User: The target is a putative avirulence protein from Xanthomonas: MIAALPEATHEDIVGVGKQWSGARALEALLTVAEELRSPPLQLDTGQLLKIAKRGGVTAVEAVHASRNALTGAPLHLLPDQVVAIVSNNGGKLALGTVQRLLPVLCKPPYGLTPEQVVAIASNIGGKQALESIFAQLSSPDPALAALTNDRLVALACIGGRPALEAVKKGLPHAPTLIRRTNTRIPERTSHRVADAAQVVRMLSFSSATPTQRKHLMKR

The starting design is a 68-residue minibinder: MKKEFIEAIIEAVEKAKDPDEKLMEISDELNVDAFDLVAKNGFSFEDALKARKIIRKTLEYLYDKLFG

This is the structural model for those sequences.
Amino acid sequence: MIAALPEATHEDIVGVGKQWSGARALEALLTVAEELRSPPLQLDTGQLLKIAKRGGVTAVEAVHASRNALTGAPLHLLPDQVVAIVSNNGGKLALGTVQRLLPVLCKPPYGLTPEQVVAIASNIGGKQALESIFAQLSSPDPALAALTNDRLVALACIGGRPALEAVKKGLPHAPTLIRRTNTRIPERTSHRVADAAQVVRMLSFSSATPTQRKHLMKR
Amino acid sequence: MKKEFIEAIIEAVEKAKDPDEKLMEISDELNVDAFDLVAKNGFSFEDALKARKIIRKTLEYLYDKLFG
Repeated sequence: MIAALPEATHEDIVGVGKQWSGARALEALLTVAEELRSPPLQLDTGQLLKIAKRGGVTAVEAVHASRNALTGAPLHLLPDQVVAIVSNNGGKLALGTVQRLLPVLCKPPYGLTPEQVVAIASNIGGKQALESIFAQLSSPDPALAALTNDRLVALACIGGRPALEAVKKGLPHAPTLIRRTNTRIPERTSHRVADAAQVVRMLSFSSATPTQRKHLMKR
Repeated sequence: MKKEFIEAIIEAVEKAKDPDEKLMEISDELNVDAFDLVAKNGFSFEDALKARKIIRKTLEYLYDKLFG
């Protein structure tokens, strides 16, 4: 293990191993670490550990399988960009979505930069966020049509598809997400959010409706 | 989350052609619902973002149980 991950500390290895699936992620990493440290990606030990810790087994396998396609034409992704995209739950899906949509989104009429596409993808739900941006730019919803591409990208980066849907529904405070509040969440606000059981209970109540269950379960 | 709903999620994920993708789709839909519920109940967008993190942690637990 240590020979495959030079410069890894015992604390780093324990940190990955403490994840429920961390042992499987470490084993997958050890299997492919030499190839990932080699061209084209030339990842360092910290990047390898980040992928394993944040993205898990599926992220390690996806980066390894696609390493040439991601860095070659037409994508030309930098190693740091690949790591950023894949180091989230669902990172495999975000990588696949970047492969499909980056060439399309970066050309007229869409006009995004590669950096914008990577930024959207580099979050939990990056696949769904990219697909939502693609859908919006292809067939604009009036609720979002007044936003510039930069503002749509910022909204997608902050809250993904959920934030885009909130703006479409006219929910209050959605436009302020673009400006980002720097207001620290007070202890009293944290107390309300510390009622996380209440939010999850409210969500479970909403998700128990026949319509929402059908939508989620039919696939 | 109610036990019945969690069991339905597990069943749907186990039956899916790509269980990882199915779990992430369910997570994304629950986050959409969370934004809606938090906003309709007078909470801020910061509260909605925290609810998103709580839902993510719950689904990470389910993901690890299914794919760990």

Where do they meet?

Model: Every structure and outcome here is computed, not measured. The site is mostly helical. Binder helix 2 lays V32, F35 and L37 against target P162, A166, M202 and L203, while its E21, D28 and E29 form salt bridges with target K127 or R161. Helix 3 runs from target L177 past V199 to W20.

User: Binder K22 hydrogen-bonds to the backbone of target L216. Would the K22→N variant be preferred over the starting design for engaging the target?

Model: No, the start is predicted to bind better and remains the parent, the design each variant builds on. The variant has no reliable pose; asparagine may be too short to reach that backbone.

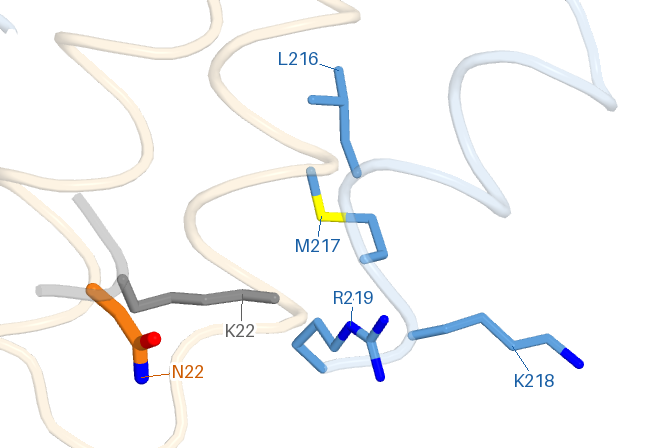
K22→N near target L216, M217, K218 and R219, with the old side chain gray, the new one orange and target residues blue. These views use one predicted model apiece and draw its polar contacts as dashes; a bond that most other predictions lack is treated as absent in the text.

User: F45, in helix 3, rests against target L177. Would the binder bind better or worse after F45→L?

Model: Better, as modelled, so L45 is kept. In a shifted pose it contacts target A163, L171, H173 and L177, and its backbone hydrogen-bonds to that of P172, though the binder loses bonds to target H215 and Q212. Leucine probably fits this largely nonpolar patch better than a rigid ring.

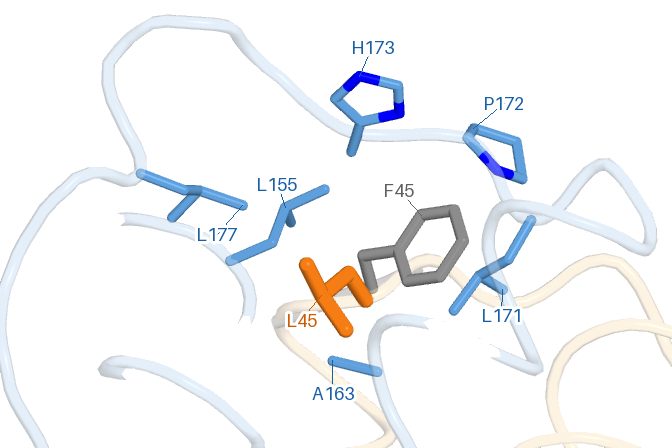
F45→L among target A163, L171, P172, H173 and L177.

User: F67, ending helix 3, now only grazes target W20, S21 and R24. Would F67→N be a gain or a loss for binding?

Model: A large predicted loss, with no dependable pose. Such light contacts hardly explain it, though asparagine may weaken the helix end.

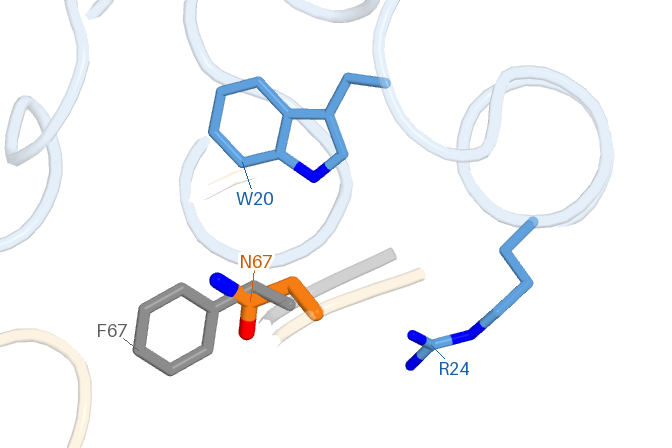
F67→N near target W20 and R24.

User: L30, in helix 2, has no consistent target contact in this parent. I'm curious whether L30→K leaves the target bound more firmly.

Model: No, far less firmly, by prediction. No clear pose emerges; perhaps the charge disrupts nonpolar packing within the binder.

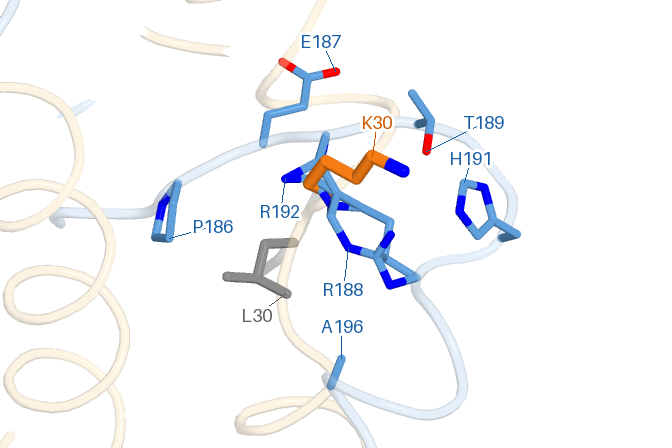
L30→K near target P186, E187, R188 and R192.

User: F5, in helix 1, lacks a steady contact, and the terminal G68 brushes target W20, S21 and R24. What are F5→K and G68→E together likely to do to binding?

Model: Likely diminish it, the predictions say. The pose is uncertain, and neither new charge can be blamed alone.

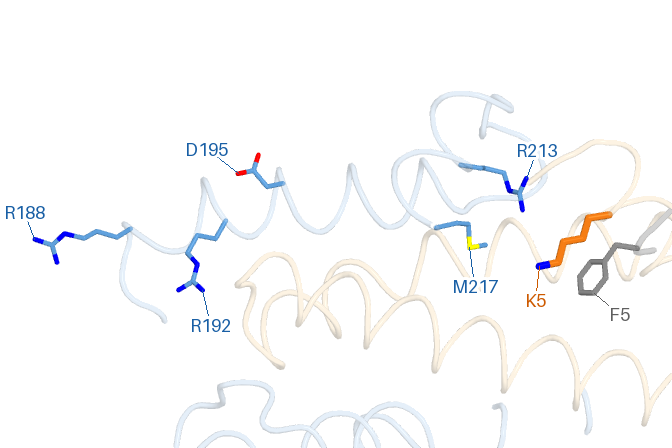
F5→K near target R188, R192, D195, R213 and M217.

User: Binder M1 makes no lasting target contact. Is binding enhanced by the M1→N variant?

Model: No, predicted binding is diminished. The variant cannot be placed reliably, and contacts offer no explanation.

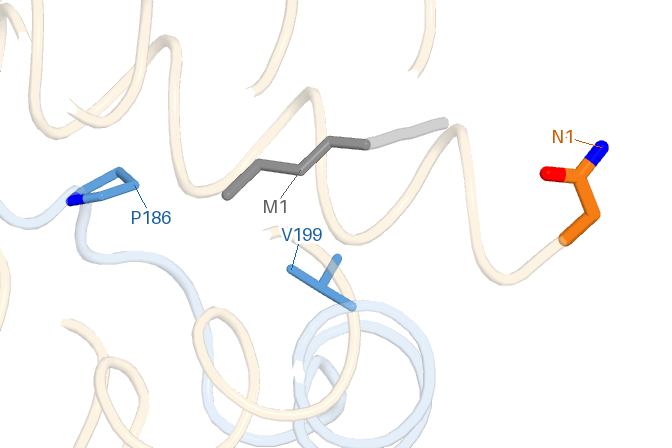
M1→N near target P186 and V199.

User: M24, in helix 2, lies against target N89, G90 and L93. Would M24→N be preferred over the parent?

Model: No, the parent is expected to bind far better. There is no trustworthy pose, but a short polar side chain plausibly cannot replace methionine against target L93.

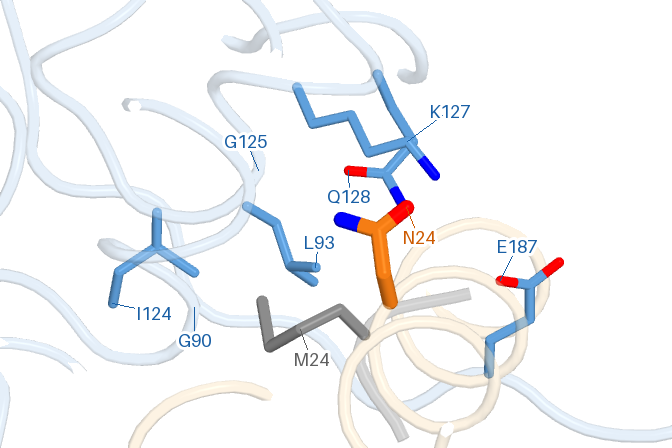
M24→N near target G90, L93, I124 and K127.

User: A34, in helix 2, touches target V200, and L45 occupies the patch around target L171. Would binding be better or worse after A34→M with L45→Y?

Model: Much worse, apparently, with no settled pose in the predictions. Both substitutions add bulk, so either could crowd the interface.

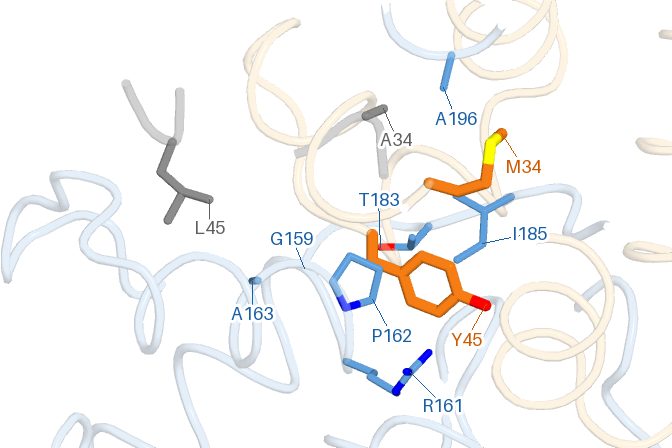
L45→Y and A34→M near target P162, A163, I185 and A196.

User: In helix 2, F35 covers target P162, A163 and A166, while N41 has no regular partner. Would F35→M with N41→V be a gain or a loss?

Model: A large computed loss, leaving the pose unresolved. Losing the ring against proline may matter, but valine, a poor helix former, could also contribute.

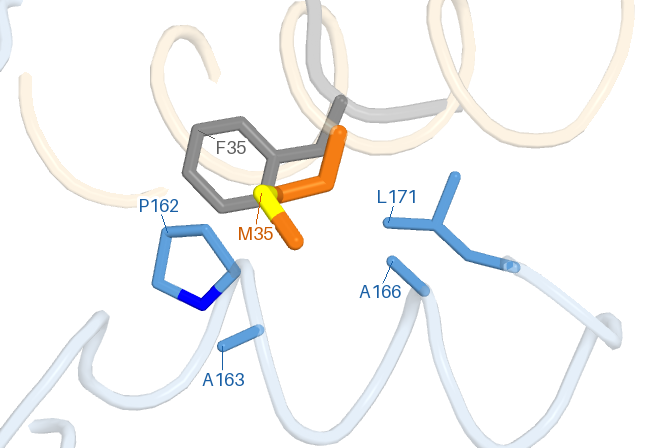
F35→M near target P162, A163, A166 and L171.

User: F43, in the loop between helices 2 and 3, skims target L171 and P172. Does F43→G leave the target bound more firmly?

Model: Yes, far more firmly in the model, and G43 joins the parent. It only brushes target L171, P172 and R192, but the pose shifts: binder K2 meets target S204, and binder E29 forms a salt bridge with target R219. Glycine may ease the turn and let the helices settle.

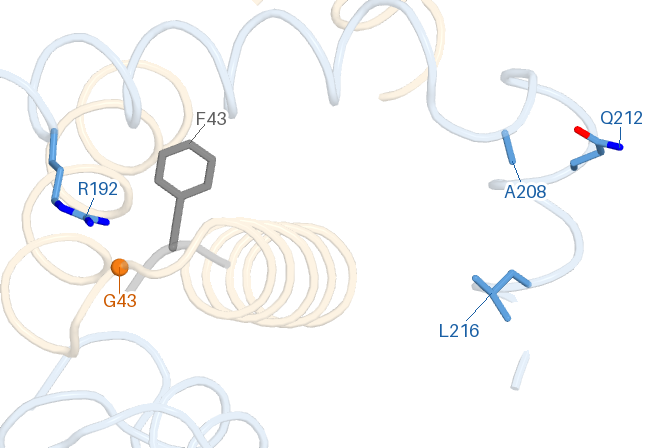
F43→G with target R192, A208, Q212 and L216.

User: K50, in helix 3, now has no stable target contact. What's K50→M likely to do to binding?

Model: Likely diminish it sharply, as computed. Methionine reaches target V193 and A196, but the pose moves and the contacts with target S204 and R219 vanish. The new packing may come at the expense of the overall fit.

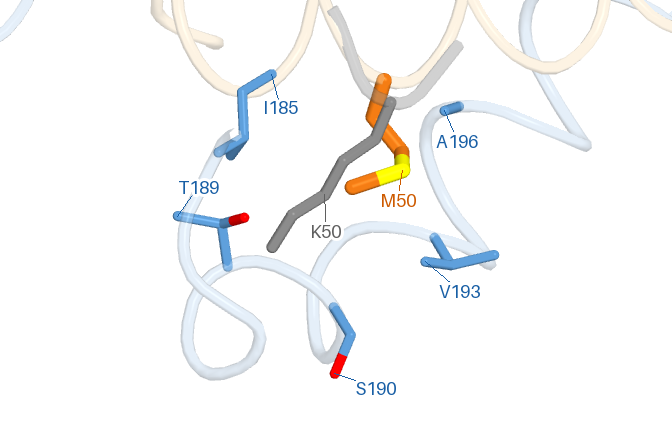
K50→M near target I185, S190, V193 and A196.

User: F5 now leans on target R213, while L45 contacts target L171 and L177 and bonds to P172. Is binding enhanced by F5→D with L45→P?

Model: No, it is predicted to be greatly diminished. In a shifted pose, D5 hydrogen-bonds to target S204 and F205, and P45 touches target H173, T176 and L177. The P172 bond is gone, perhaps because proline lacks an amide hydrogen, though either substitution could be responsible for the drop.

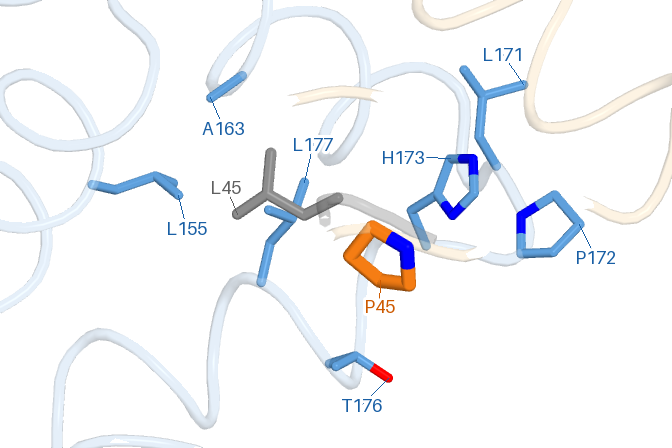
L45→P near target L171, P172, H173, T176 and L177.

User: Back at K50, with no steady partner, would K50→F be preferred over the parent?

Model: No, the parent's modelled binding is far better. The ring meets target A196, but binder E29 loses target R219 and binder A39 loses target L171. With both nonpolar replacements faring badly, this position may need a charged or polar residue.

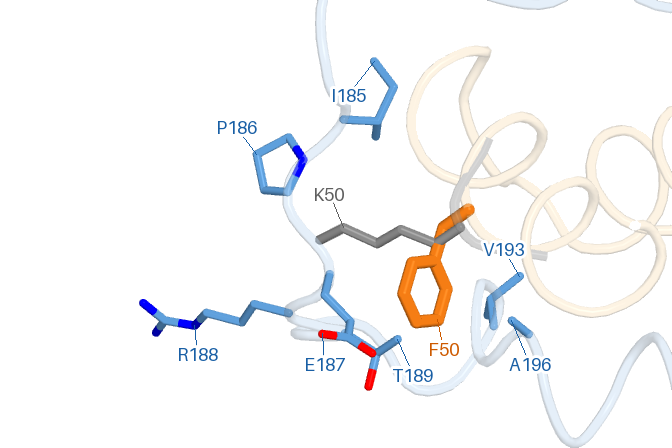
K50→F near target I185, V193 and A196.

User: A51, in helix 3, sits against target A196. Would the binder bind better or worse after A51→L?

Model: Worse, by prediction. Leucine contacts target V199 instead, and the binder shifts, giving up contacts with target S204 and R219. The larger side chain probably pushes the helix out of place.

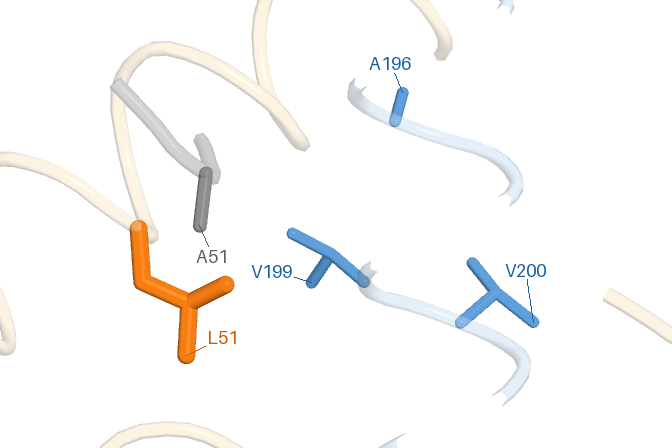
A51→L near target A196, V199 and V200.

User: L59, also in helix 3, has no persistent target contact. Would L59→F be a gain or a loss?

Model: A predicted gain, so F59 is carried forward. It just grazes target N89, while binder L30 gains target L203. The benefit may be indirect. The salt bridge to target R219 disappears here too, so its loss alone is unlikely to explain the earlier setbacks.

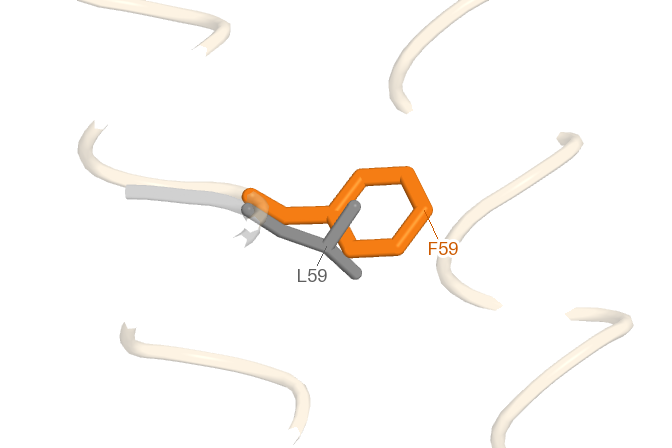
L59→F, with no target residue close enough to draw.

User: E25, in helix 2, lightly touches target K127, Q128 and R219, and F67 brushes target V57. I'd appreciate your insight on whether E25→G with F67→L leaves the target bound more firmly.

Model: Yes, more firmly as modelled, and both are kept. G25 skims target Q128, and L67 skims target R24 and V57. Binder D20 gains target L93 and binder K22 bonds to the backbone of target R219, while binder Y63 loses its hydrogen bonds. These changes may underlie the gain, but neither substitution can be credited alone.

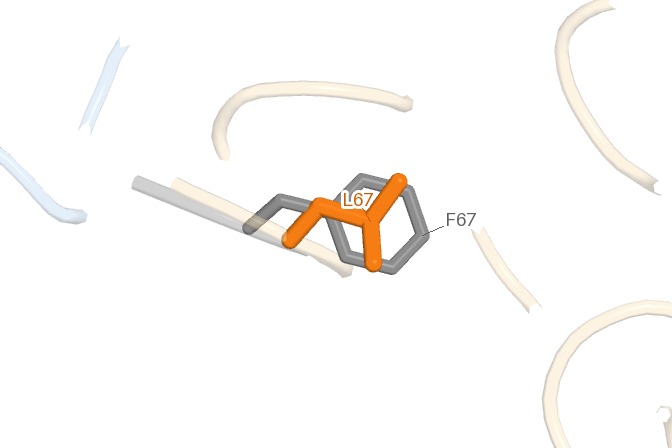
F67→L, with no target residue near enough to show.

User: A8, in helix 1, scarcely reaches target R213 and M217. What's A8→E likely to do to binding?

Model: Likely nothing: predicted binding is about the same, so the parent stays. Glutamate forms a salt bridge with target R213, which may only repay the cost of drawing both charges out of water.

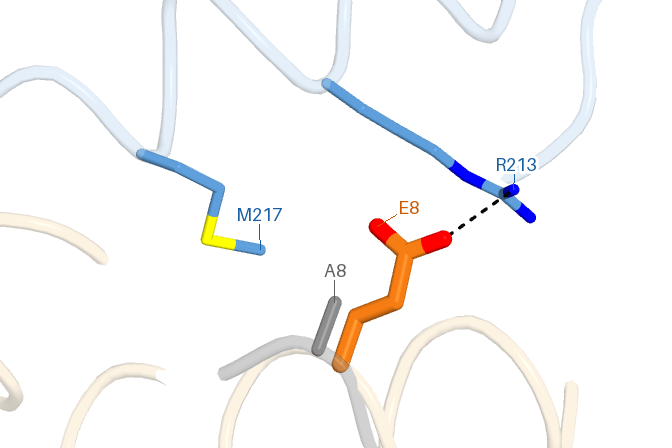
A8→E near target R213 and M217.

User: Which design ranks best overall?

Model: The one carrying E25→G, F43→G, F45→L, L59→F and F67→L. It has a confidently modelled interface and is predicted to bind far better than the start: MKKEFIEAIIEAVEKAKDPDEKLMGISDELNVDAFDLVAKNGGSLEDALKARKIIRKTFEYLYDKLLG

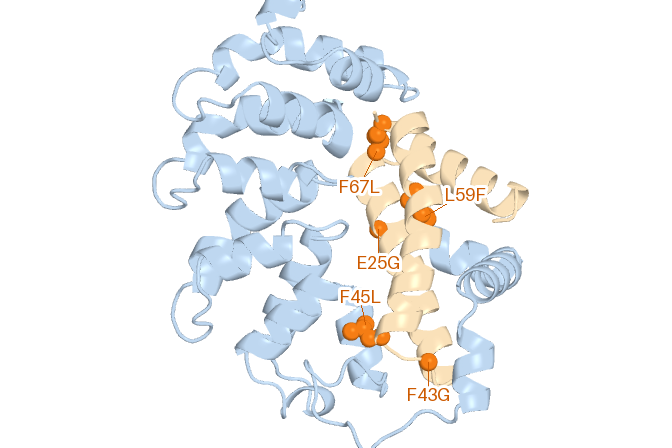
The whole final complex, target pale blue and binder pale orange, with side chains that differ from the start as orange spheres.

User: What does this target want from a binder?

Model: The predictions favor well-fitted nonpolar side chains: M24 against target L93 and I124, L45 against target L171 and H173, and probably F35 over target P162. Binder L30, L37, V38, I54 and I55 cover the target helix from A196 to L203. Around these, binder E21, D28, E29 and D36 pair with target K127, R161 and K169, although those acids are not varied here, and the long K22 reaches the target backbone near R219.

They also favor glycine at binder position 43, a small residue at 51, lysine at 50, phenylalanine at 59 and probably a nonpolar residue at 67. They disfavor asparagine at 1, 22, 24 or 67, lysine at 30, and nonpolar bulk at 50 or 51, even when it makes new contacts.